Mutational analysis of a minibinder for a Luteimonas zinc-finger-containing protein

The target was a zinc-finger-containing protein from Luteimonas.

Target sequence: MRLRRRRRPVRTRRERERAIPRVACPYCCRPAALLHSQSRGYPYPANWGPAWKCATCDACIRCYAGSERPLGSLANAETREWRRRAHAALDAFWRDGGMSRSAAYRWMAKAMGLTKAEAHIGRMDPEACRQLIELIGRRER

Starting binder sequence: DRLQRLLDEIIASLIRAAEARRELRRVAAGEEEEAYDDPEYMDYLQFEAHEAMERARRLMREYRREYRREHQ

The two are predicted to dock like this:
Amino acid sequence: MRLRRRRRPVRTRRERERAIPRVACPYCCRPAALLHSQSRGYPYPANWGPAWKCATCDACIRCYAGSERPLGSLANAETREWRRRAHAALDAFWRDGGMSRSAAYRWMAKAMGLTKAEAHIGRMDPEACRQLIELIGRRER
Amino acid sequence: DRLQRLLDEIIASLIRAAEARRELRRVAAGEEEEAYDDPEYMDYLQFEAHEAMERARRLMREYRREYRREHQ
């Protein structure tokens, strides 16, 4: 009963807002942990900023510079590898194809039926990444 | 020849790292023309530069071991 004396003192509005985790693991639906470069289990090189991680699912994502906002959805190892492949393919496509990166993103959005706001590799799962890479391969023919 | 192949791979890895770093500096300086926001692109570039340097370091260690074996 009084085990709940660890119920925190009443927090200010800002303290409550900071304490509420805003990122869940998309695989297990549990809250992800925010890690810093000194944290146990931090999955990136030192000084690469905060990252959200689900240790159970081996899912992680980095944050915007100077922020705790994730760059996209947490990605497990397979998804991270596919996203890297997708980025590499799109990068090569516009650099070698004589177009701007913005033109390539515009093309990707249209080809995949995405809005401008949705055209974001950091939100793709492996199947979406595979589809993008396949579409790039057809276009370069 | 093993030493030459290792050297070629080291050079290729260093070039990839340099290219990724150059693009990262360009994007960070705000030289993008379009409003497409993909913050993961800078993360991708930083990761690519890091991985290419790590590969180059591993290959250089392998090169030094092979060189010492051949030139004791």

All structures and binding effects described here were predicted by computation, not measured.

The first variant carried Y36W+E40D+Y41L+Y44F. In the starting binder, Y36 lay against target Y105, R106 and K116, while E40 engaged target R83, H87 and G122. Y41 hydrogen-bonded to target D91, and Y44 rested on target H87 and A88. Predicted binding was weaker than for the baseline, the best design so far. W36 kept the same partners, but the shorter D40 lost the R83 salt bridge and L41 the D91 hydrogen bond, either of which may have mattered.

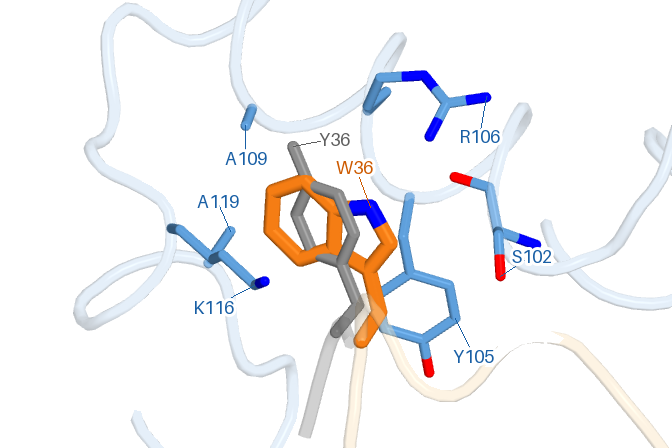
Y36W near target Y105, R106 and K116, with the old side chain gray, the new one orange and target residues blue. These views use one predicted model apiece and draw its polar contacts as dashes; the description keeps to bonds found in a majority of the models.

Y44N alone replaced the ring lying against target H87 and A88. Modeling suggested that the binder lost affinity. N44 reached only H87, so a small polar side chain probably covered too little of this target helix.

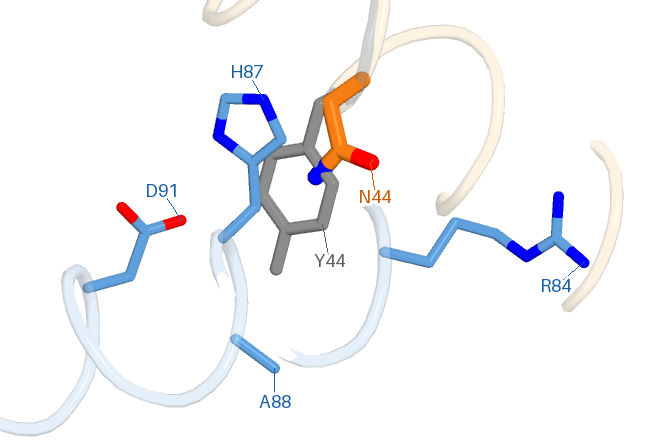
Y44N near target H87 and A88.

E34Y+D43Y+Y44M altered Y44 and two acids: E34, which bonded to target S102 and R106, and D43, which paired with target R62. Compared with the baseline, it produced far looser predicted binding. No reliable binding arrangement emerged. Removing two salt-bridge partners from a basic target plausibly compounded the loss of the ring.

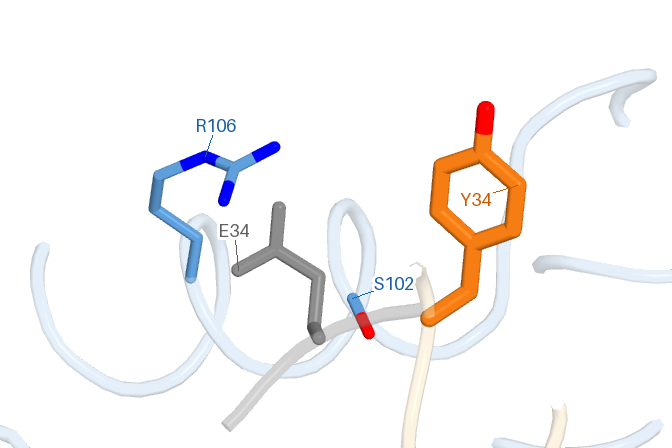
E34Y overlaid on the baseline complex near target S102 and R106.

In R26L+D37E+H50E, the original R26 grazed target W94, D37 grazed target Y64 and H120, and H50 lay against target P45 and W48. Binding strength seemed lower than for the baseline in the models. E50 kept only W48, L26 had no lasting partner, and E37 remained peripheral. Binder E32 and E34 also lost their salt bridges, so the cost may have been partly indirect.

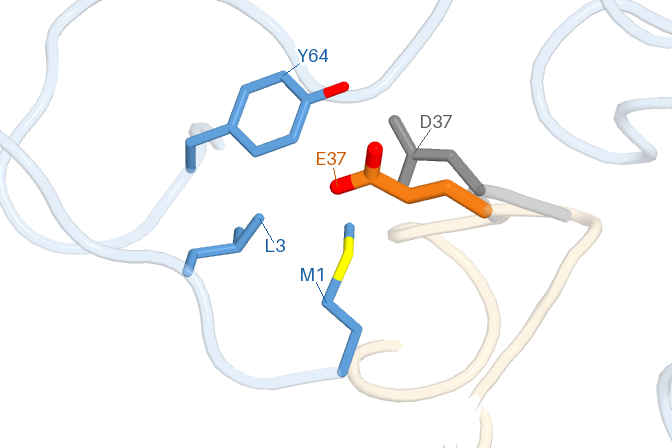
D37E near target M1, L3 and Y64.

Y36L+P39M+E40K+Y44H changed three positions already described, plus P39, which sat against target Y64 and L71. Modeling suggested a large loss of affinity. The complex could not be placed with confidence. A lysine near target R83 could have turned attraction into repulsion, although no mutation was isolated.

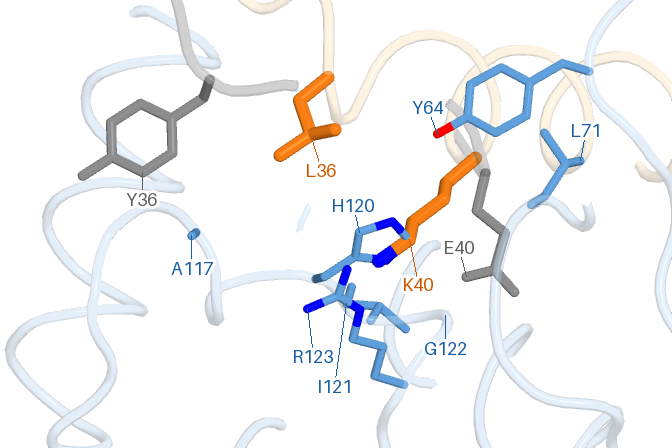
E40K and Y36L overlaid on the baseline complex near target H120, G122 and R123.

Y44S put serine in place of the tyrosine contacting target H87 and A88. It produced much looser computed binding than the baseline. No dependable complex formed. Serine is smaller than asparagine and fared worse, consistent with a need for bulk here.

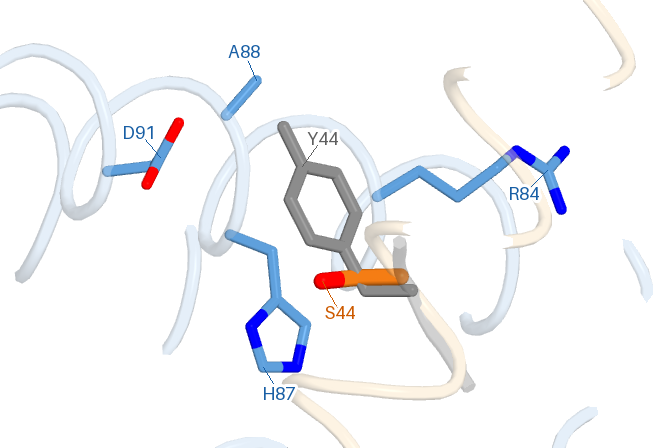
Y44S near target H87 and A88.

Y41L+Y44I+Q46M+F47Q replaced both helical tyrosines along with Q46, which touched target W48 and hydrogen-bonded to target R62, and F47, which lay against target W48 and R84. Predicted binding strength was far below the baseline. The binder's position was uncertain, perhaps because so much aromatic surface disappeared at once.

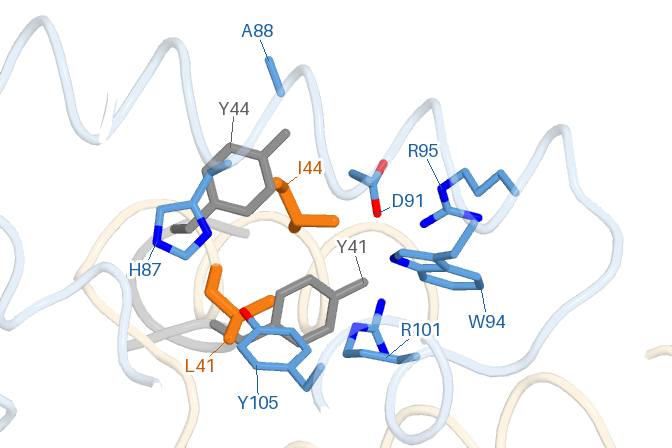
Y41L and Y44I near target H87, A88, D91 and R101.

E34K+D37Y+Y41M reversed the charge facing target R106, enlarged the lightly engaged D37 and removed the hydroxyl bonded to target D91. Modeling suggested that affinity fell. Y37 gained a backbone hydrogen bond to target H120, but K34 had no stable contact and M41 retained only target R101. The lost polar pairings probably outweighed the gain.

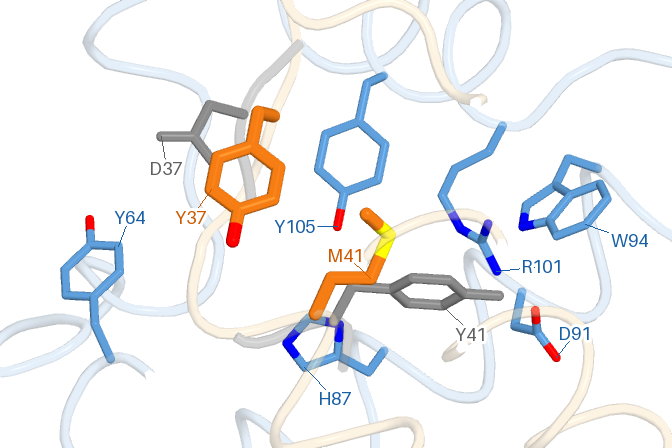
Y41M and D37Y near target Y64, D91 and R101.

E32Q neutralized a binder loop residue that formed a salt bridge with target R101. It produced tighter predicted binding and became the baseline. Q32 made no persistent contact, while binder E23 settled against target R95 and binder R26 approached that same positive charge. These contacts did not clearly explain the improvement.

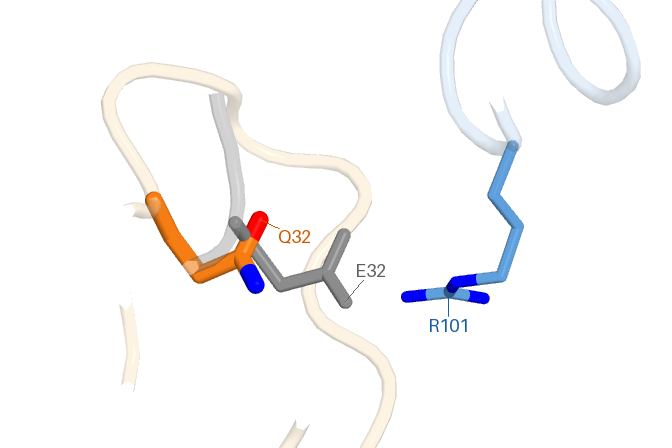
E32Q near target R101.

E23K+D38N+F47S was built on this design, in which E23 paired with target R95, D38 skimmed target R101, and F47 lay against target W48 and R84. Computed binding strength was higher than for the baseline, and all three mutations were carried forward. K23 formed a salt bridge with target D91, despite lying near R95, and N38 hydrogen-bonded to R101. These bonds may have helped, whereas S47 only brushed W48.

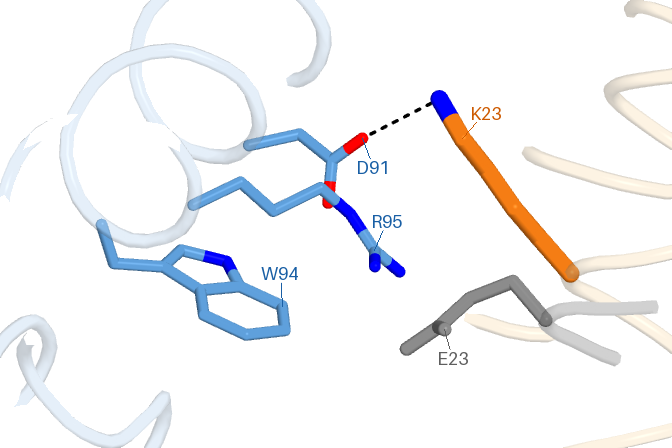
E23K near target D91, W94 and R95.

Y36A+Y41A+E51Y+E70R truncated Y36, then against target Y105, and Y41, which contacted target D91, R95 and R101. E51 had only grazed target R84, and E70 had no steady partner. Modeling suggested that the binder lost much of its affinity. No convincing complex was obtained, most plausibly because alanine could not fill the space left by either tyrosine.

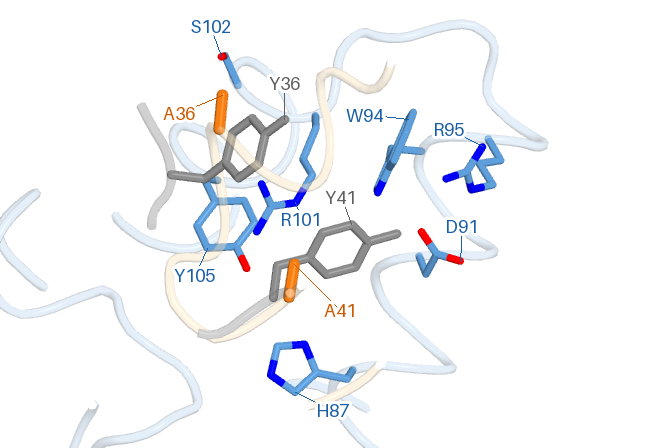
Y36A and Y41A overlaid on the baseline complex near target D91, R101 and Y105.

S47F restored phenylalanine where serine brushed target W48. Predicted binding was about equivalent to the baseline, and serine was retained. F47 regained target W48 and R84, and binder Y44 reached target A88, but binder E48 lost R84. This trade suggested that the ring was dispensable and that F47S had not driven the earlier gain.

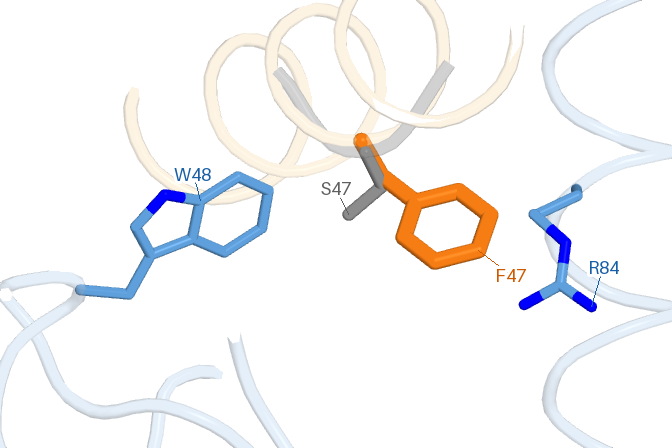
S47F near target W48 and R84.

In A35P+Y36A+D37N+E48V, the original A35 touched target S102, Y36 target Y105, and E48 target R84, while D37 hydrogen-bonded to target Y64. Modeled binding strength was far lower than for the baseline. The binder shifted, leaving A36 and N37 near target G122 and both P35 and V48 disengaged. Losing the ring and constraining the backbone with proline may have unseated the loop.

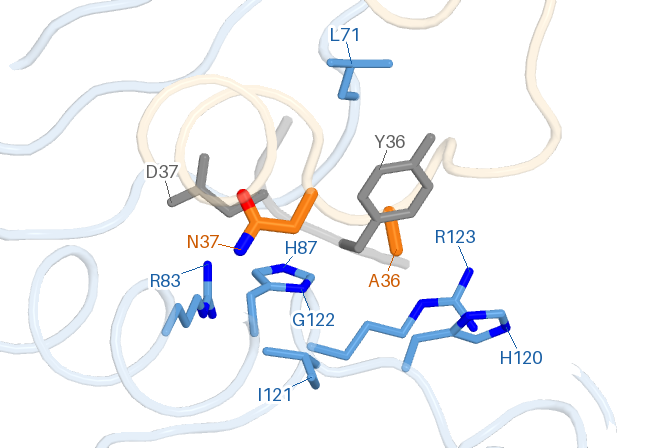
D37N and Y36A near target L71, G122 and R123, with the earlier binder overlaid.

K23E+Q32E+D37Q+N38V reverted two positions and changed two others. K23 had paired with target D91, Q32 had been free, D37 had contacted target Y64 and H120, and N38 had bonded to target R101. Modeling suggested a gain in affinity, making this the baseline. Q37 hydrogen-bonded to H120 and the target K116 backbone, while V38 only skimmed R101. E23, E32 and E34 formed salt bridges with target R95, R101 and R106, respectively. The longer reach of glutamine and the charge pairing may both have contributed.

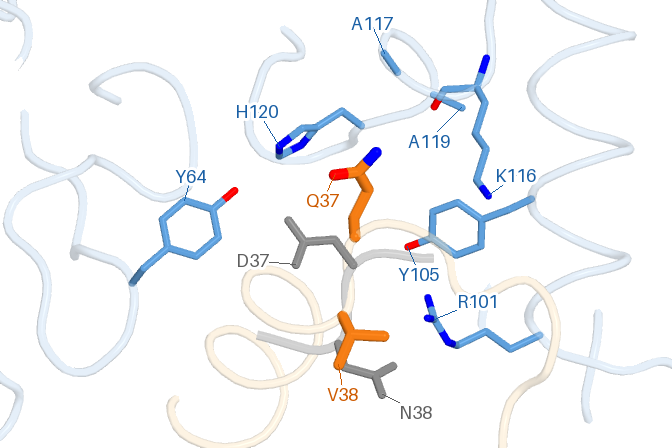
D37Q and N38V near target R101, K116 and H120.

E34V+Q37D+Y41L replaced E34, now paired with target R106 and K116, along with the Q37 bonded to target K116 and H120 and the Y41 bonded to target D91. It produced far looser predicted binding than the baseline. V34 made only glancing contacts, D37 returned to target Y64 while still touching H120, and L41 lost D91. The hydrophobic replacements probably could not stand in for the polar interactions.

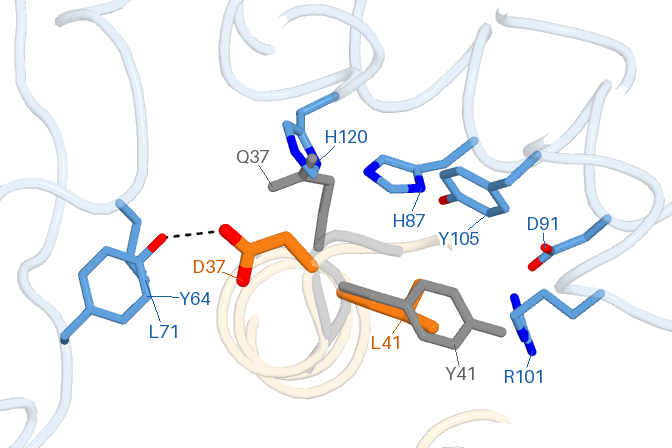
Q37D and Y41L near target Y64, D91, R101 and H120.

Y41D alone replaced the tyrosine that lay against target D91 and R101 and hydrogen-bonded to the former. Computed binding strength was far below the baseline. No trustworthy complex resulted. Aspartate removed the ring and would put negative charge near D91, a likely double penalty.

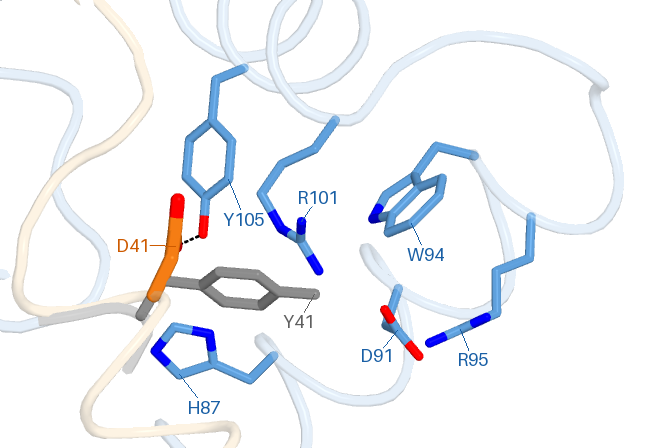
Y41D near target D91, R95 and R101.

A35Q+E40N+D43W changed the marginally engaged A35, the E40 that hydrogen-bonded to target H87 and the G122 backbone, and the D43 paired with target R62. Modeling suggested a steep drop in affinity. Q35 had no stable partner, N40 kept only target H120, and W43 lay against target R62 and L71 without a salt bridge. Added bulk apparently did not compensate for the lost polar bonds.

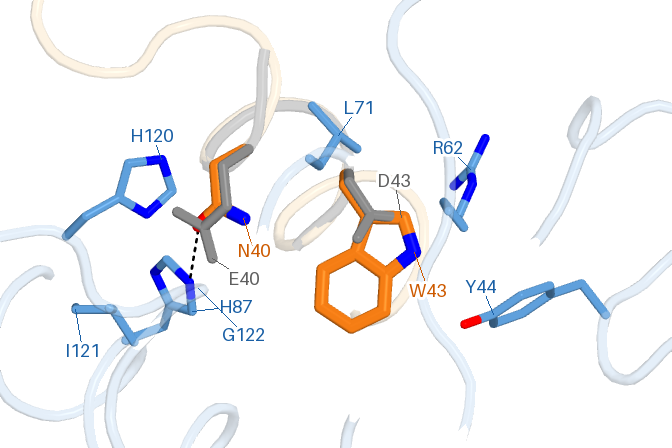
E40N and D43W near target R62, H87, H120 and G122.

The best design overall came from K23E+Q32E+D37Q+N38V and differed from the start by D37Q+D38V+F47S. Its interface was modeled confidently, and its predicted binding was far stronger than that of the starting binder.

Final binder sequence: DRLQRLLDEIIASLIRAAEARRELRRVAAGEEEEAYQVPEYMDYLQSEAHEAMERARRLMREYRREYRREHQ

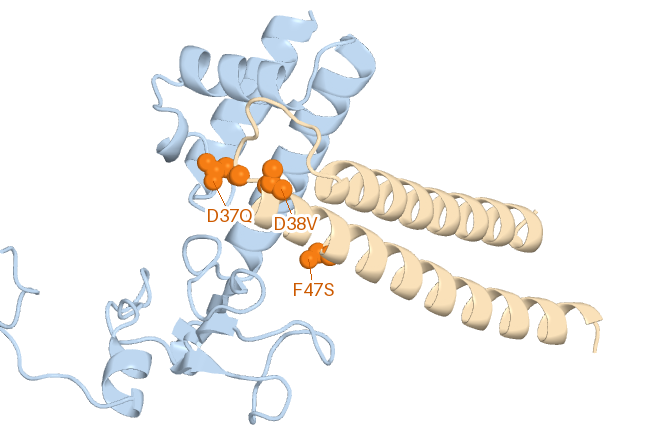
The final complex, with the target pale blue, the binder pale orange and side chains that differ from the start as orange spheres.

The predictions favored tyrosine at binder position 41, where it hydrogen-bonded to target D91 and lay against R101, and at 44, where it covered target R84, H87 and A88. Single mutations supported both and argued against an acid at 41 or small polar residues at 44. Evidence from combined mutations also favored Y36 against target Y105, R106 and K116, and Q37 reaching target K116 and H120.

Around these rings, the models favored acidic side chains: E34 for target R106 and K116, E40 for target H87 and the G122 backbone, and D43 for target R62. Every variant that replaced one of these had weaker predicted binding, although each carried other mutations too. Binder P39, Q46 and H50 extended the interface across target Y64, W48 and P45, but were never tested alone. Positions 23, 32 and 38 were more permissive, and 47 accepted serine or phenylalanine. Overall, the predictions favored keeping the tyrosines and central acids, and avoiding truncated rings or reversed charges at those sites.